User: The target is a DUF2267 domain-containing protein from Planosporangium: MEYSEFLDRVSARARLSPELAERLTRAVLRTLAERIDSGEADDLAGYLPEQVRGYLVKDRISAEGFTLPEFVRRVQLRAEVDPVRAENAVRAVLSVLHDAVEEAEWAELMAQLSLDFRGLFEAAPGSGPGGPSAPPGSR

The starting nanobody, numbered sequentially, is: QVQLVESGGGLVQPGGRLRLSCAASGFTFDSALMQWYRQSPGTERELVAAITSVRLRIDYGDSVKGRFTISRDNAKTTVYLEMNSLKPEDTATYYCSAFLGLTIYWGRGTQVTVSS

Structure prediction before any mutation:
């Protein structure tokens, strides 16, 4: 995926200006680099346009084990935005990462993140009354 | 379309064993994060175990670590849960789940009851 397309998708999905989409993309990817181990960061960087790969470079260090609220807080502070924009940007950037990477690599990333990150995307299958695999009474 | 069919549930005494199976179809099994969840009446659904395909990354819920083992057979598109040293608090409906792309898929569940 080319850099301009990456940012255009982030801008559209988060409903952000191009300038704010770029700033939030940087904030989200740098926060992600802290949250995942260096092996996962290196793997993800290989799927990304050159202009954003530097945000995933880790100087050391195993993953920090923080949850989604702390992730959003770090994005807020880095990008100097309100919590709602920060959470929307986290969702948008992660969804564009899914577009850019192989499905098996996406599964590895999501397994490394805490379970609350999956809640960013837990629209029920079929979005209405349960899909064929939905548990009874699940919403 | 996506189908997840659990089997192997039943009644068992405390300290007993069960093996759950989940037969999966309708998606690229090798690309999915496969999971087991459980839910008791009046509680929220909780993660029991998860396993990836390529790197076989495995996570367990704290309450089942050391007693339960998740595995997958990609050739048979099946995920397993070996349940040992079962306790009454393990009584729940157990659900197979697949996280694929941005969507979670669920099986219909199988009942596990542990009582003396």
């Amino acid at each position: 995926m080319e850099y301009s397309e990456f940012l255009d998708r982030v801008s559209a999905r988060a409903r952000l200006s191009p300038e704010l989409a770029e700033r939030l993309t940087r904030a989200v990817l740098r926060t992600l680099a802290e949250r995942i181990d260096s092996g996962e960061a290196d793997d993800l960087a290989g799927y990304l346009p050159e202009q954003v790969r530097g945000y995933l470079v880790k100087d050391r260090i195993s993953a920090e084990g923080f949850t989604l609220p702390e992730f959003v807080r770090r994005v807020q502070l880095r990008a100097e935005v309100d919590p709602v924009r920060a959470e929307n940007a986290v969702r948008a950037v992660l969804s564009v990462l899914h577009d850019a990477v192989e499905e098996a690599e996406w599964a590895e990333l999501m397994a490394q993140l805490s379970l609350d990150f999956r809640g960013l995307f837990e629209a029920a299958p079929g979005s209405g009354p349960g899909g064929p695999s939905a548990p009874p009474g699940s919403r | 379309q996506v189908q997840l069919v659990e089997s192997g549930g039943g009644l068992v005494q405390p300290g007993g064993r069960l093996r759950l199976s989940c037969a999966a179809s309708g998606f690229t099994f090798d690309s999915a994060l496969m999971q087991w969840y459980r839910q008791s009446p009046g509680t929220e659904r909780e993660l029991v175990a998860a396993i990836t395909s390529v790197r076989l990354r495995i996570d367990y819920g704290d309450s089942v670590k050391g007693r339960f083992t998740i595995s997958r057979d990609n050739a048979k598109t099946t995920v397993y849960l070996e349940m040992n040293s079962l306790k009454p608090e393990d009584t729940a409906t157990y659900y197979c789940s697949a996280f694929l792309g941005l969507t979670i898929y669920w099986g219909r569940g199988t009942q596990v009851t542990v009582s003396s």

All structures and binding outcomes here come from prediction, not measurement.

Where does the nanobody variant with Ser31Gly in CDR1 and Leu100Val in CDR3 land relative to the start?

Expert: Neither old residue has reliable contacts, since the start has no convincing placement on the target. The variant is predicted to be on par. It also lacks a clear pose, so the start remains the parent sequence.

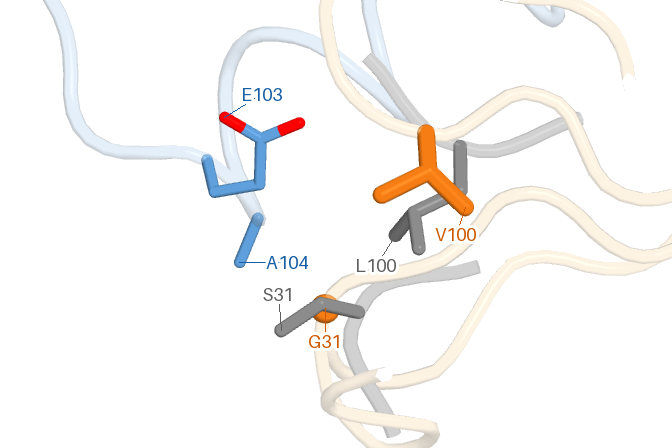
Ser31Gly and Leu100Val near target Glu103 and Ala104, with old side chains gray, new ones orange and target residues blue. In every panel, a dashed line is a polar contact in that particular model; the description keeps to bonds found in a majority of the models.

User: Evaluate the effect on affinity of Val54His in CDR2 with Ile104Val in CDR3.

Expert: Predicted affinity increases, and this becomes the parent sequence. A defined pose emerges: His54 hydrogen-bonds to target Glu105 and rests against Ala104 and Glu108, while Val104 grazes target Glu122. A polar side chain plausibly suits those glutamates, though the mutations share the credit.

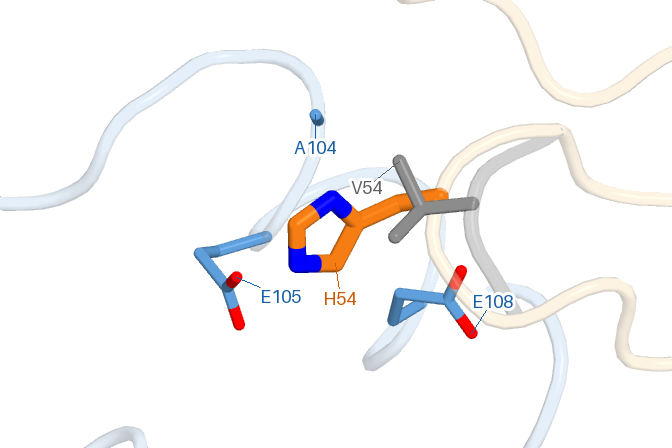
Val54His with target Ala104, Glu105 and Glu108.

User: Arg55 in CDR2 forms salt bridges with target Asp43 and Glu105, and Phe99 in CDR3 lies against target Trp106, Met110 and Arg118. How does Arg55Asn with Phe99Trp bind?

Expert: Far more weakly than the parent sequence, by prediction, and with no reliable pose. Lost charge pairing or an oversized ring could be responsible.

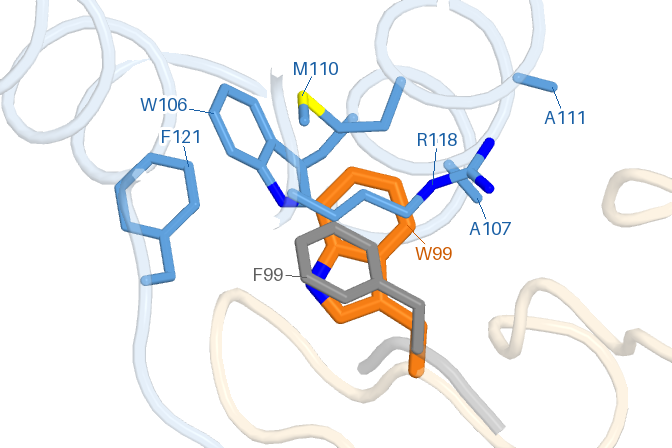
Phe99Trp, overlaid on the parent's pose, with target Trp106, Met110 and Arg118.

User: Arg57 in CDR2 pairs with target Asp37 and Glu108 and touches Ala111 and Gln112. Does Arg57Tyr improve recognition?

Expert: No, predicted recognition worsens sharply, and the pose becomes uncertain. Neutral tyrosine cannot form salt bridges, which suggests this acidic patch favors a long, positive side chain.

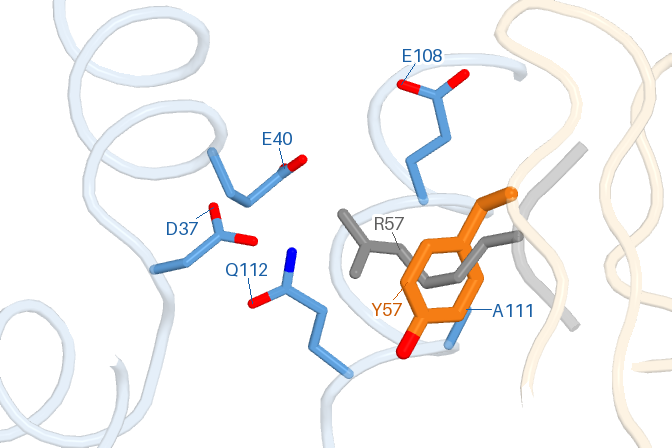
Arg57Tyr with target Asp37, Glu40 and Glu108.

User: Arg55 has its two salt bridges, and Leu100 touches target Glu103. After Arg55Lys with Leu100Tyr, does binding go down?

Expert: No, it is predicted to go up, and both mutations join the parent sequence. Lys55 keeps the bridges and a backbone hydrogen bond to target Glu108, and adds a bridge to Glu40. Tyr100 still touches target Glu103. The extra charge pair may help, but neither mutation is tested alone.

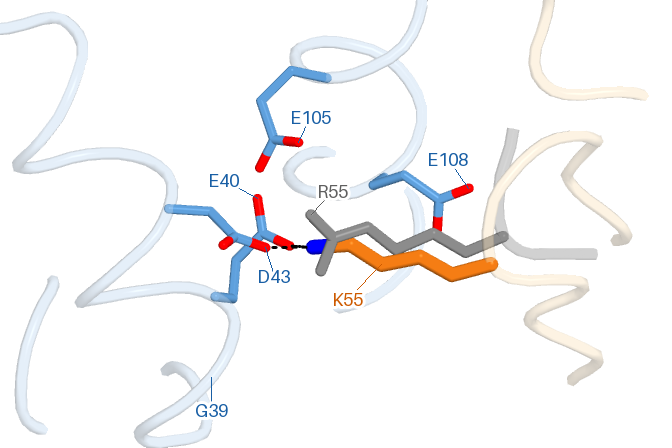
Arg55Lys with target Glu40, Asp43, Glu105 and Glu108.

User: Ser53 in CDR2 only brushes target Glu108. Weaker or stronger with Ser53Asn?

Expert: Stronger in the prediction, so Asn53 is carried forward. It makes just as little contact, although the binder's Phe99 now reaches target Phe121. The local contacts don't explain the gain.

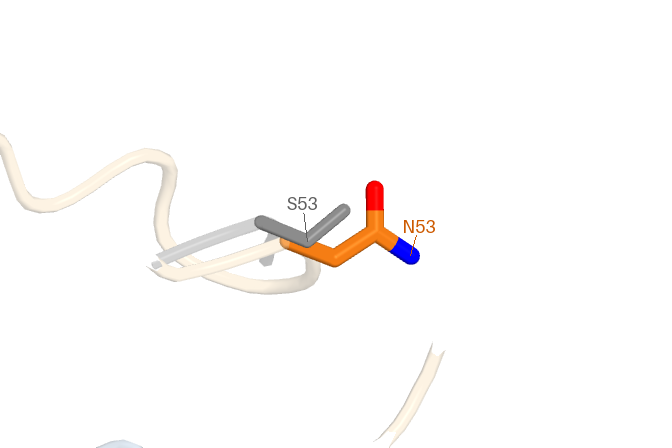
Ser53Asn, with no target residue near enough to draw.

User: Lys55 bridges three target carboxylates, and Tyr100 sits against target Glu103. Where does Lys55His with Tyr100His land?

Expert: Far below the parent sequence in predicted binding. His100 keeps its contact, but His55 loses all three bridges, and binder Gln35 loses a hydrogen bond to target Arg118. Short, mostly uncharged histidine is probably a poor substitute for lysine.

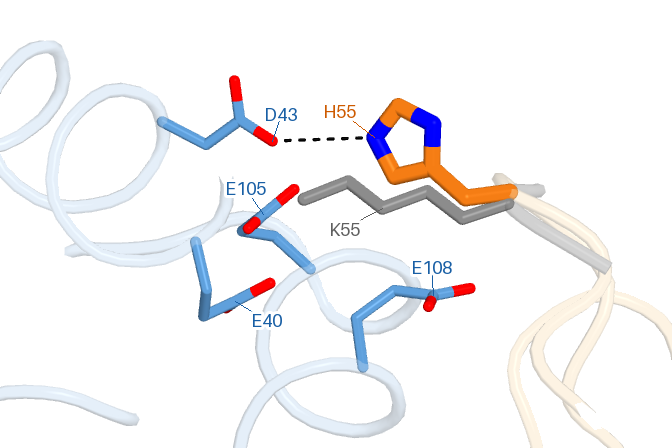
Lys55His with target Glu40, Asp43, Glu105 and Glu108.

User: Leu33 in CDR1 nestles against target Ala111 and Arg118, and Tyr100 against target Glu103. Evaluate Leu33Ser with Tyr100Phe.

Expert: Predicted affinity decreases steeply, and no dependable pose remains. Serine gives up leucine's nonpolar bulk and phenylalanine drops a hydroxyl, and either could matter.

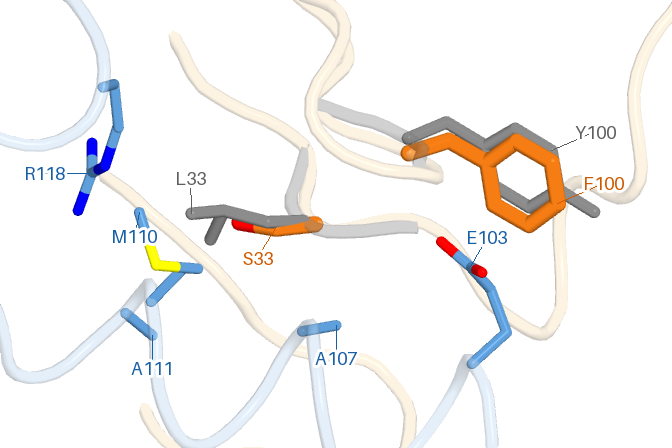
Leu33Ser and Tyr100Phe, overlaid on the parent's pose, with target Glu103, Ala111 and Arg118.

User: Asn53 skims target Glu108, while Leu102 in CDR3 contacts target Ser95, His98, Trp106 and Phe121. Describe how Asn53Asp with Leu102Ile binds.

Expert: It is expected to bind much more weakly than the parent sequence. The pose shifts, Ile102 keeps only target His98 and Phe121, and CDR3 lets go of target Ala124. Isoleucine's earlier branch may fit badly, and aspartate may be repelled by the acidic surface.

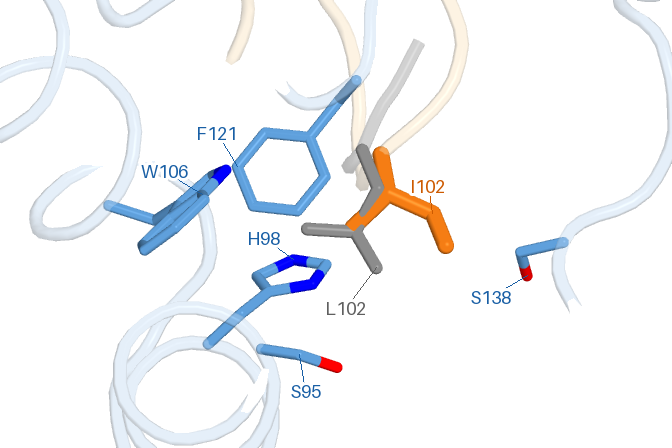
Leu102Ile with target Ser95, His98, Trp106 and Phe121.

User: In this parent, Arg57 leans on target Ala111 and Gln112, and the backbone of Gly101 in CDR3 hydrogen-bonds to target Glu103 and Trp106. Does Arg57Ala with Gly101Lys improve recognition?

Expert: No, predicted recognition is far worse, with no trustworthy pose. Alanine lacks arginine's reach and charge, while lysine may crowd the loop.

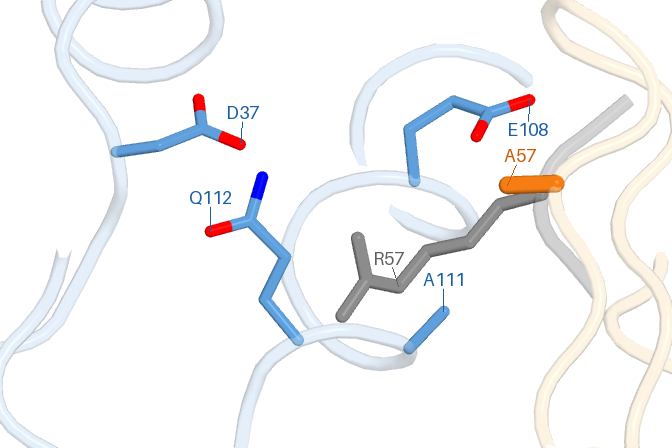
Arg57Ala, overlaid on the parent's pose, with target Asp37, Glu108, Ala111 and Gln112.

User: Lys55 pairs with target Glu40, Asp43 and Glu105. After Lys55Tyr alone, does binding go down?

Expert: Yes, it falls a long way in the prediction. Tyr55 keeps the contacts with target Glu108 and hydrogen-bonds to Asp43, but the salt bridges vanish. This single change suggests that a hydrogen bond cannot replace the positive charge.

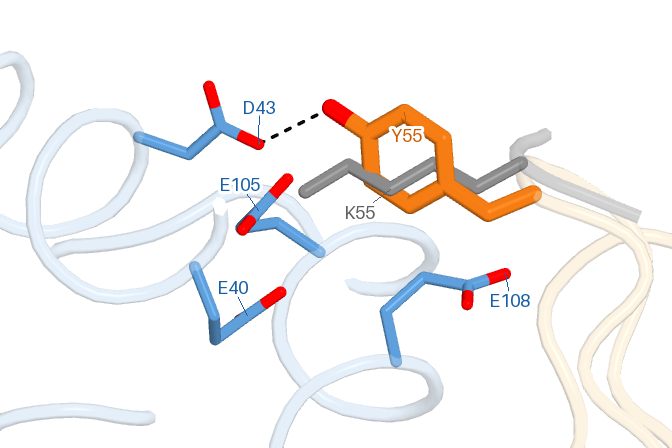
Lys55Tyr with target Glu40, Asp43, Glu105 and Glu108.

User: Lys55 holds those same bridges, and Tyr105 in CDR3 touches target Ala124. Weaker or stronger with Lys55Leu and Tyr105Ile?

Expert: Much weaker, as modelled. Leu55 merely rests on target Glu108, without the bridges or backbone hydrogen bond, and Ile105 finds no consistent partner. This fits a need for charge at binder position 55, though Tyr105Ile may contribute.

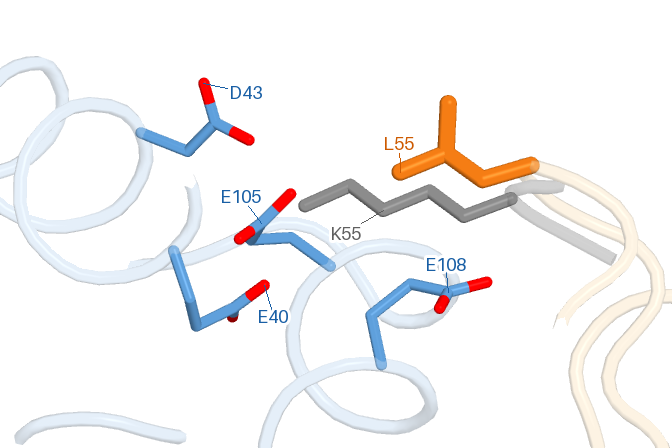
Lys55Leu with target Glu40, Asp43, Glu105 and Glu108.

User: Thr52 in CDR2 hydrogen-bonds to target Glu108, and Leu102 sits among target Ser95, His98, Trp106 and Phe121. Where does Thr52Asn with Leu102Phe land?

Expert: Far below the parent sequence in the prediction, without a settled pose. Asparagine may misplace the hydrogen bond, or phenylalanine may be the wrong shape for leucine's niche.

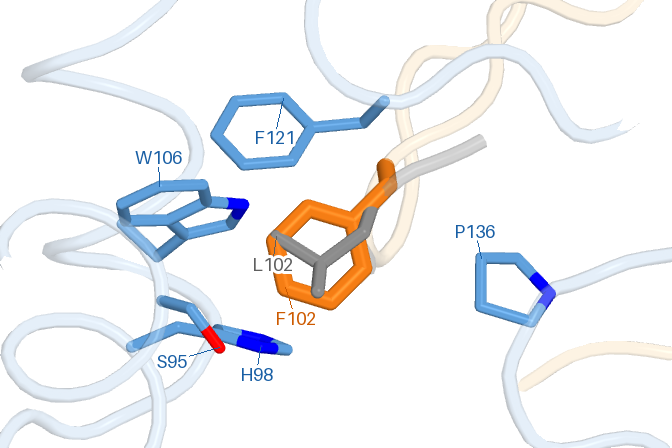
Leu102Phe with target Ser95, His98, Trp106 and Phe121.

User: Gly101 makes backbone hydrogen bonds to target Glu103 and Trp106. Evaluate Gly101Lys by itself.

Expert: Predicted affinity decreases greatly. Lys101 keeps the bond to target Glu103, loses the one to Trp106 and gains no salt bridge. The loop likely needs glycine's small size or flexibility. This mutation could also account for the earlier drop alongside Arg57Ala.

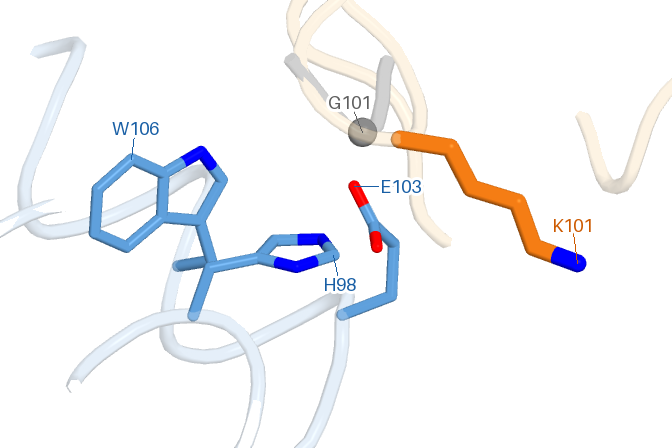
Gly101Lys with target His98, Glu103 and Trp106.

User: Asp30 in CDR1 has no lasting target contact, and Val104 shares a backbone hydrogen bond with target Ala124. How does Asp30Ser with Val104Met bind?

Expert: It is predicted to bind more tightly, and becomes the parent sequence. Ser30 also has no steady partner, but Met104 lies against target Arg118 and Glu122, and the binder's Trp106 meets target Pro135. The Ala124 contacts go, as does Phe99's contact with target Phe121. Methionine's reach may help, as may removing a negative charge facing an acidic target.

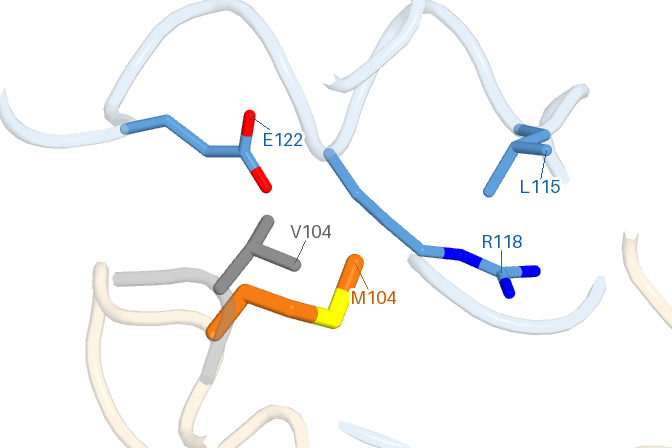
Val104Met with target Leu115, Arg118 and Glu122.

User: Which design is best overall?

Expert: That last variant, predicted to bind far better than the start and with a well-defined interface. It carries Asp30Ser, Ser53Asn, Val54His, Arg55Lys, Leu100Tyr and Ile104Met: QVQLVESGGGLVQPGGRLRLSCAASGFTFSSALMQWYRQSPGTERELVAAITNHKLRIDYGDSVKGRFTISRDNAKTTVYLEMNSLKPEDTATYYCSAFYGLTMYWGRGTQVTVSS

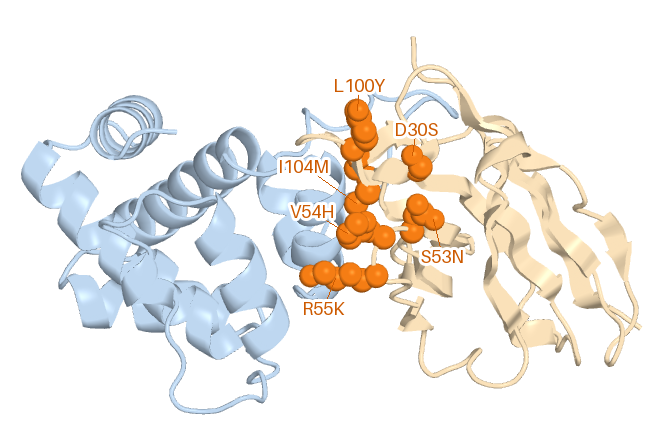
The final complex, with the target pale blue, the binder pale orange and side chains that differ from the start as orange spheres.

User: What does this target want from a binder?

Expert: The predictions favor long, positive side chains in CDR2: Lys55 facing target Glu40, Asp43 and Glu105, and Arg57 facing target Asp37, Glu40 and Glu108. Beside them, the binder's Thr52 and His54 hydrogen-bond to target Glu108.

In CDR3, they favor Gly101 for its backbone bonds, with nonpolar Phe99 and Leu102 around target Trp106. The binder's Leu33 and Met104 pack against target Arg118, and its Tyr100 against target Glu103. Support for these packing residues is less direct, since each changes only alongside another mutation.

The predictions argue most clearly against neutral replacements at binder positions 55 and 57, and against lysine at 101, so positive charge seems to help only where it fits. More tentatively, they disfavor shrinking Leu33, enlarging Phe99, reshaping Leu102 or placing an acid at binder position 53.